Mutational analysis of a nanobody designed against a Bacteroidota cyclase

The starting design was a 122-residue nanobody (VHH), modelled against a helix and adjoining loop of a Bacteroidota cyclase chain. Nothing was measured in an assay: all structures and effects on binding are model predictions.

Target sequence: MVTIIGQHEVANFAEWKKAFDADEQNRSNAGLKTVGVYTSLKNPNDVTFIFEAPESQGIEAMMTDPAFGEKMKNAGVISVPEIKILNNVQ

Starting nanobody: QVQLQESGGGLVQAGGSLRLSCAVSGSLSSNNVVGWYRQAPGKQREFVASISNGGKTYYRDSVKGRFTISRDNAKNTVYLQMNSLKPEDTAVYYCNALDSEPGDILRFYDYWGQGTQVTVSS

Folding the sequences together gives this model.
Amino acid sequence: MVTIIGQHEVANFAEWKKAFDADEQNRSNAGLKTVGVYTSLKNPNDVTFIFEAPESQGIEAMMTDPAFGEKMKNAGVISVPEIKILNNVQ
Amino acid sequence: QVQLQESGGGLVQAGGSLRLSCAVSGSLSSNNVVGWYRQAPGKQREFVASISNGGKTYYRDSVKGRFTISRDNAKNTVYLQMNSLKPEDTAVYYCNALDSEPGDILRFYDYWGQGTQVTVSS
């Protein structure tokens, strides 16, 4: 079981959220369950997202797929994402 | 490595037009977005417009309909056509490129130009 916490800025949250929601099948195929999607109180275009997955291989494969990188750029991601793939320590 | 050079800034009267250019030296991957940001004295840098390699564009609301971003991949150059300029558009304009490795999208590269001054007189 891993937790994924990611953050990036987007050009327009509403457009990004539409693209994010449309990509649900791709996330499910990679084993990702969405825990939450958040925006900074000070900047509605500063997006944080949290996923859980049984293992990291699906997210790692997604992160090496050029098609996913293109989707991010076309969804309006405009900053270097910060991605943490974490062991659950409990 | 990749370097960005802005040009086309200057002094213009309100209602006028300028075209900014961002010449990219080096090679960006097919997974890139190039954009323009601006910073007025005493203010935070703000997003203006962006264009992906596939041609998808985004604009700050206050410039929609007045500014147009475009790219010419043969010349490795991105343009910002600024029409109906207002004194509020006065700022240093920076070109930015966000790029990633095709096989490792966690490996991002963030490049910035030196900036070009745009001054709009009333």

Numbering is sequential along each chain, without an antibody scheme. CDR1 met target P66 and K73, while CDR2 lay against target A11, E15 and N74 to G76. CDR3 covered a largely nonpolar stretch including target M63, F68, I78, V80, P81 and I83, and framework F47 rested on target A11 and I78. All mutations were in the nanobody, and each variant was compared with the reference, the best design up to that point.

The first variant was Y58I/N96H. In CDR2, Y58 had packed on target A11, E15 and N74 to G76, hydrogen-bonding to the backbone of N74 and A75; N96 in CDR3 had no stable contact. The variant was far less likely to bind, by the model, and had no reliable pose. Isoleucine probably could not cover the surface that the ring had.

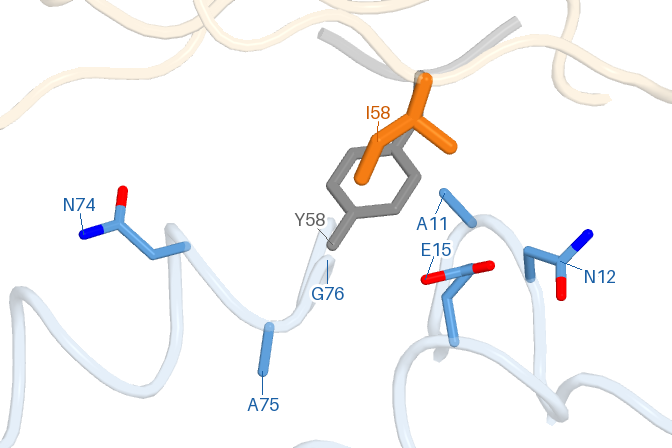
Y58I near target A11, E15 and N74 to G76, with the old side chain gray, the new one orange and target residues blue. In every panel, a dashed line is a polar contact in that particular model; a bond that most other predictions lack is treated as absent in the text.

V33D/P102S changed a CDR1 valine that lay against target K73 and a CDR3 proline that grazed target T64 to P66. It was far inferior by the score, with no dependable placement. Although aspartate can pair with lysine, burying its charge may have been costly, and losing proline may have loosened the loop.

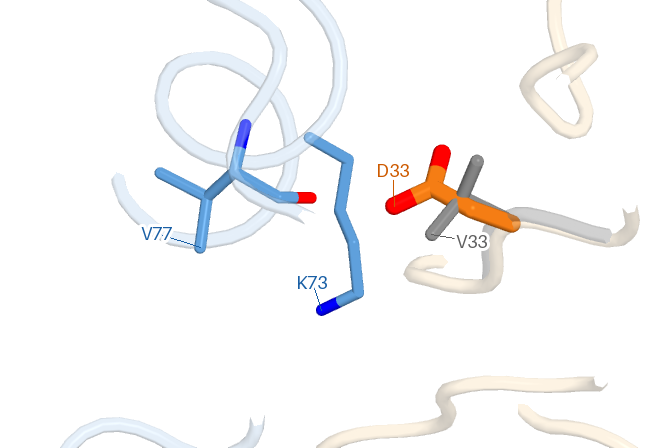
V33D, laid onto the reference pose, with target K73 and V77.

In V33K/S50T/L98Q, V33 was replaced along with CDR2 S50, which brushed target I78, and CDR3 L98, which packed on target I78, S79 and V80. This was predicted to destabilize the complex greatly, leaving its geometry uncertain. A lysine beside target K73 and a polar amide on the nonpolar loop were both plausible liabilities.

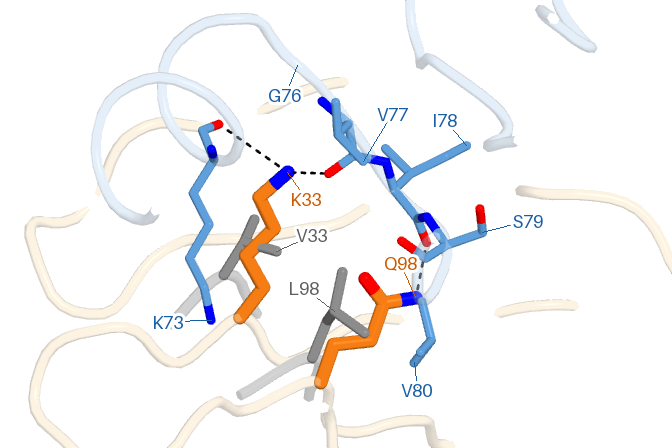
L98Q and V33K with target K73 and G76 to V80.

N31E/S52T/L98E also altered L98, together with N31, hydrogen-bonded to target P66 and K73, and S52, hydrogen-bonded to target N74. The model judged binding much less likely and settled on no arrangement. A charged glutamate would be a poor match for target I78 and V80.

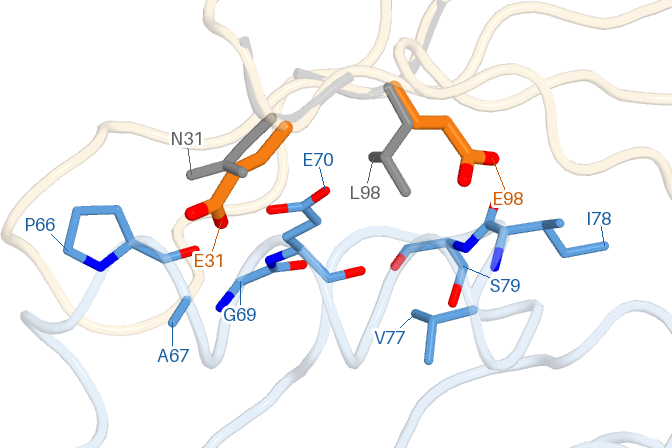
L98E and N31E, laid onto the reference pose, with target P66, E70, I78 and S79.

Y58N/P102R/F108L replaced the CDR2 tyrosine, the lightly touching proline and a CDR3 phenylalanine resting on target V80 and P81. By the score it was much inferior, and its pose was unreliable. Loss of the ring at position 58 was again a possible cause, though either other mutation could have contributed.

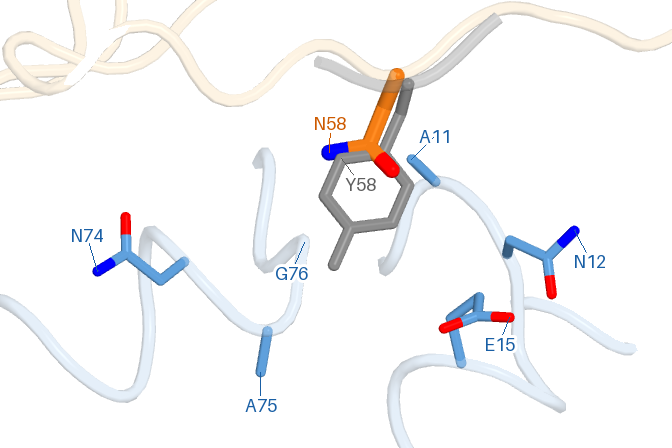
Y58N with target A11, E15 and N74 to G76.

N53D/Y58F/S100W changed Y58 along with CDR2 N53, which had no steady partner, and CDR3 S100, which hydrogen-bonded to target K73. It was predicted to stabilize the complex and became the reference. D53 formed a salt bridge with target K73, and W100 packed on target G69 and K73. F58 kept the tyrosine's packing without its hydrogen bonds. Nanobody N31 now hydrogen-bonded to K73 through its side chain, and framework Y37 to the backbone of target I78, while S52 and I105 each lost a hydrogen bond. Pairing the lysine's charge while covering its aliphatic stem may explain the gain, but no mutation was tested alone.

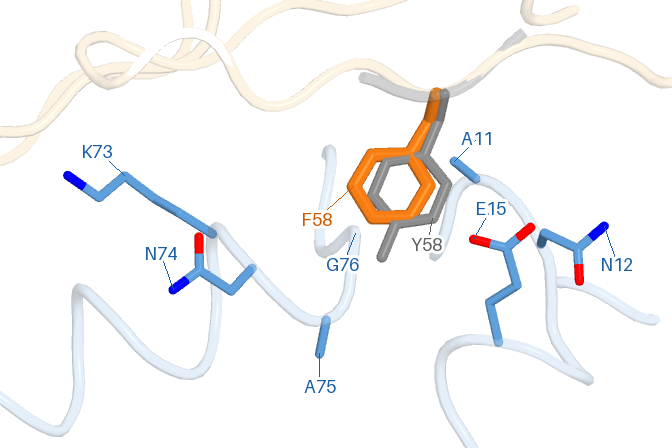
Y58F with target A11, E15 and K73 to G76.

D53Y/K56Y removed that salt bridge and a CDR2 lysine that packed on target N74 and hydrogen-bonded to its backbone. Binding was far less likely, by the model, and no credible pose emerged. Two bulky, neutral rings presumably could not replace these polar interactions.

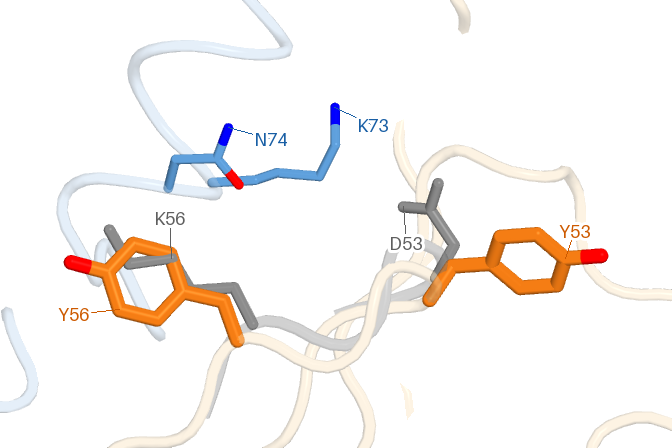
K56Y and D53Y with target K73 and N74.

S50G/L98W/F108Y altered S50 near target I78, L98 on target I78 to V80, and F108, now touching target M72, V80 and P81. Strong destabilization was predicted, without a trustworthy structure. The larger CDR3 side chains may have crowded each other around target V80.

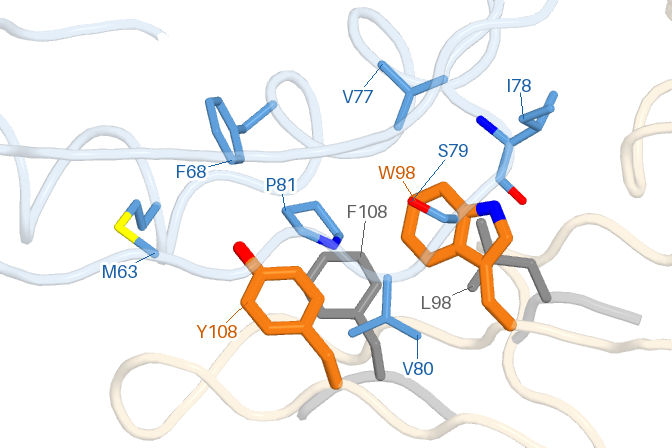
L98W and F108Y with target M63, F68 and V77 to P81.

N31Q/D53W/L98Y replaced two polar partners of target K73 and the same leucine. It proved far inferior by the score and could not be placed with confidence. Loss of the salt bridge, excess bulk at position 98, or both could have been responsible.

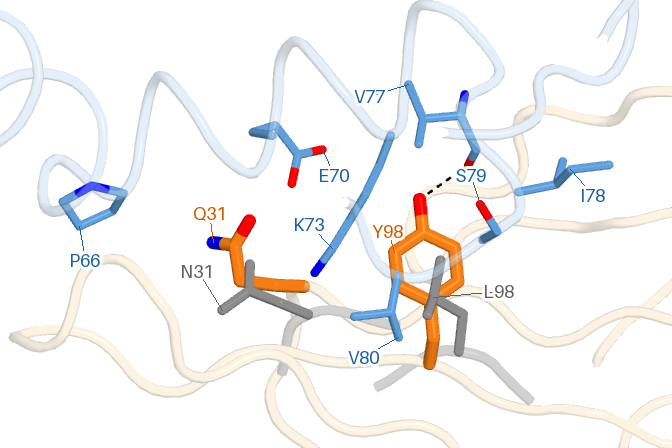
L98Y and N31Q with target P66, K73 and V77 to V80.

F58Y/W100A restored the hydroxyl to the ring lying on target A11, E15 and N74 to G76, and cut back the tryptophan on target G69 and K73. The variant was much less likely to bind, by the model. Y58 regained a hydrogen bond to the backbone of target N74 but packed less widely, and A100 made no lasting contact. Since tyrosine had been compatible with the starting interface, the missing tryptophan was the likelier cause.

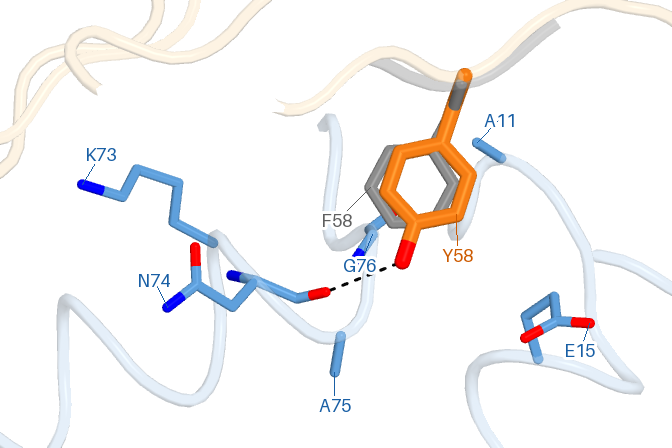
F58Y with target A11, E15 and K73 to G76.

S52T/F108L changed a serine now packed on target K73 and the phenylalanine on target M72, V80 and P81. Superior by the score, it became the reference. T52 only skimmed target K73 and N74, and L108 retained V80 and P81. Elsewhere, nanobody K56 gained a salt bridge with target E15, W100 reached target V77, and D104 met target T64. The benefit may therefore have come from neighbors settling differently. Both mutations had appeared in inferior variants, showing that a combination's result need not apply to each member.

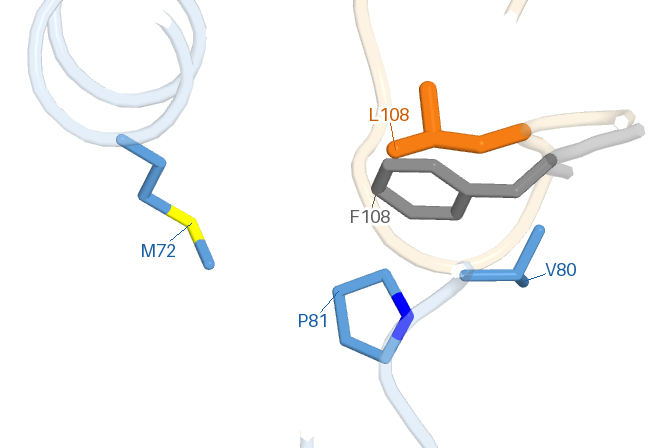
F108L with target M72, V80 and P81.

D53G/G103Y/Y109F removed the aspartate paired with target K73 and changed two CDR3 residues in slight contact, G103 with target M63 to P66 and Y109 with target V80. It was predicted to destabilize the complex severely. Y103 packed on target P66, but G53 and F109 had no stable partners, and nanobody K56 lost its bridge to target E15. The added packing apparently did not offset two lost charge pairs.

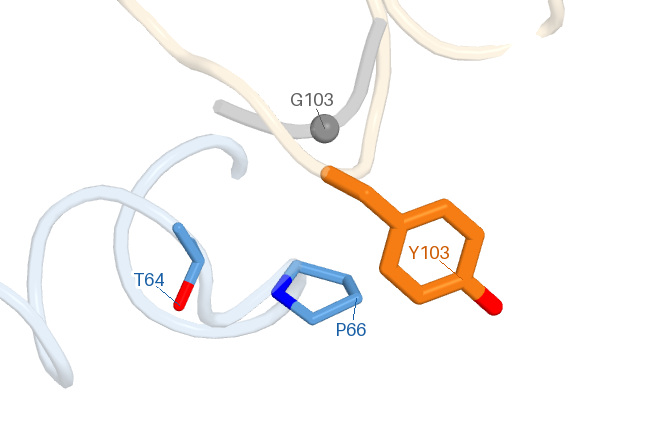
G103Y with target T64 and P66.

F58Q/I105S/L108I altered the ring on target A11, E15, A75 and G76, the leucine on target V80 and P81, and I105, which packed on target M63, F68 and M72 and again shared a backbone hydrogen bond with M63. The score placed it far below the reference. Q58 touched only target A11, and S105 kept the hydrogen bond but packed only on target F68. I108 preserved the leucine's contacts, while the bridge to target E15 vanished. Reduced nonpolar coverage at positions 58 and 105 probably contributed.

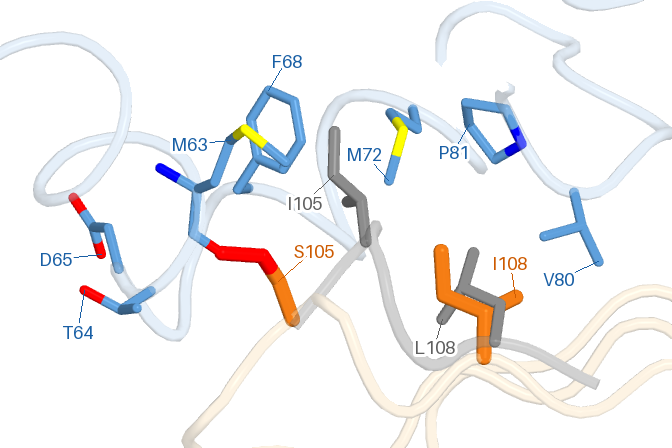
I105S and L108I with target M63, F68, M72, V80 and P81.

K56G/D104Y replaced the lysine linking target E15 to the N74 backbone and the aspartate against target T64. By the model, binding became far less likely. Y104 still touched T64, but G56 made no steady contact, and nanobody F58 and W100 both lost packing. The lysine may have helped seat the surrounding interface.

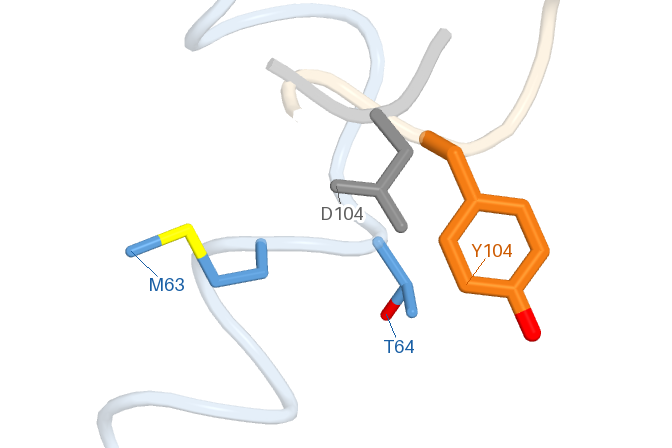
D104Y with target M63 and T64.

S50K/F58R/Y109W changed the ring on target A11, E15, A75 and G76, plus two residues at the fringe of target I78 and V80. Major destabilization was predicted, and the pose was unresolved. Long, charged side chains probably suited neither the ring's site nor the space beside target I78.

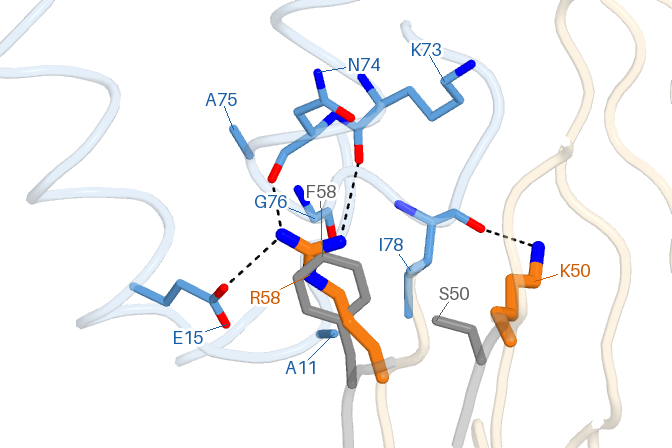
F58R and S50K with target A11, E15, K73 to G76 and I78.

N31R/K56L/I105V replaced a hydrogen-bond partner of target K73, the lysine paired with target E15, and the isoleucine on target M63, F68 and M72. It was greatly inferior by the score. R31 formed a salt bridge with target E70, but nanobody D53 now lay close to that same negative charge. L56 merely packed on target N74, V105 exchanged target M72 for G69, and F58 and W100 lost contacts. The new charge pair seemingly could not repay these costs.

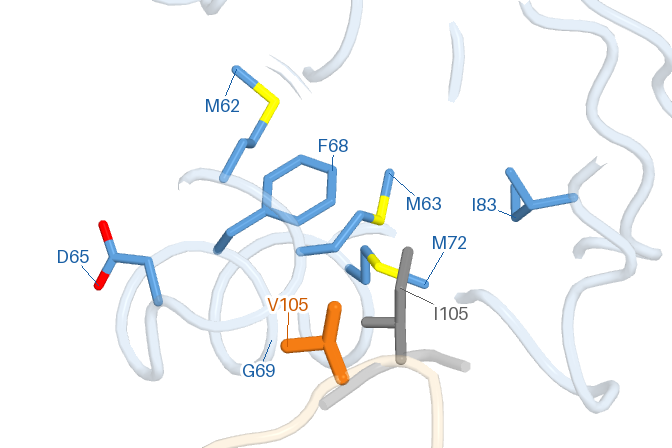
I105V with target M63, F68, G69 and M72.

The best design overall carried S52T/N53D/Y58F/S100W/F108L. It was far superior to the start by the score, and its interface was predicted with confidence.

Final nanobody: QVQLQESGGGLVQAGGSLRLSCAVSGSLSSNNVVGWYRQAPGKQREFVASITDGGKTFYRDSVKGRFTISRDNAKNTVYLQMNSLKPEDTAVYYCNALDWEPGDILRLYDYWGQGTQVTVSS

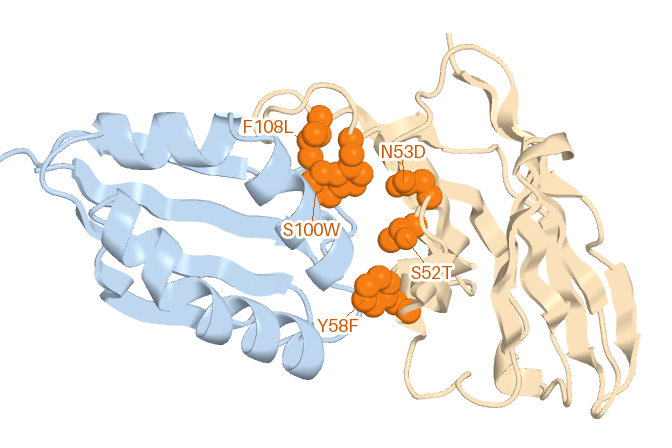
The final complex, with the target pale blue, the nanobody pale orange and side chains that differ from the start as orange spheres.

The predictions favored surrounding target K73 with complementary nanobody residues: an acid at 53, a hydrogen-bonding amide at 31, valine at 33 and tryptophan at 100. They also favored lysine at 56 for target E15, an aromatic ring at 58 over target A11, A75 and G76, and medium-sized aliphatic residues at 98, 105 and 108 for the nonpolar surface spanning target M63 to P81. Because mutations always came in groups, these assignments remain inferences. The predictions argued against charge at 33, polar or bulky residues at 98, nonaromatic residues at 58, smaller side chains at 100 or 105, and giving up either salt bridge for contacts elsewhere.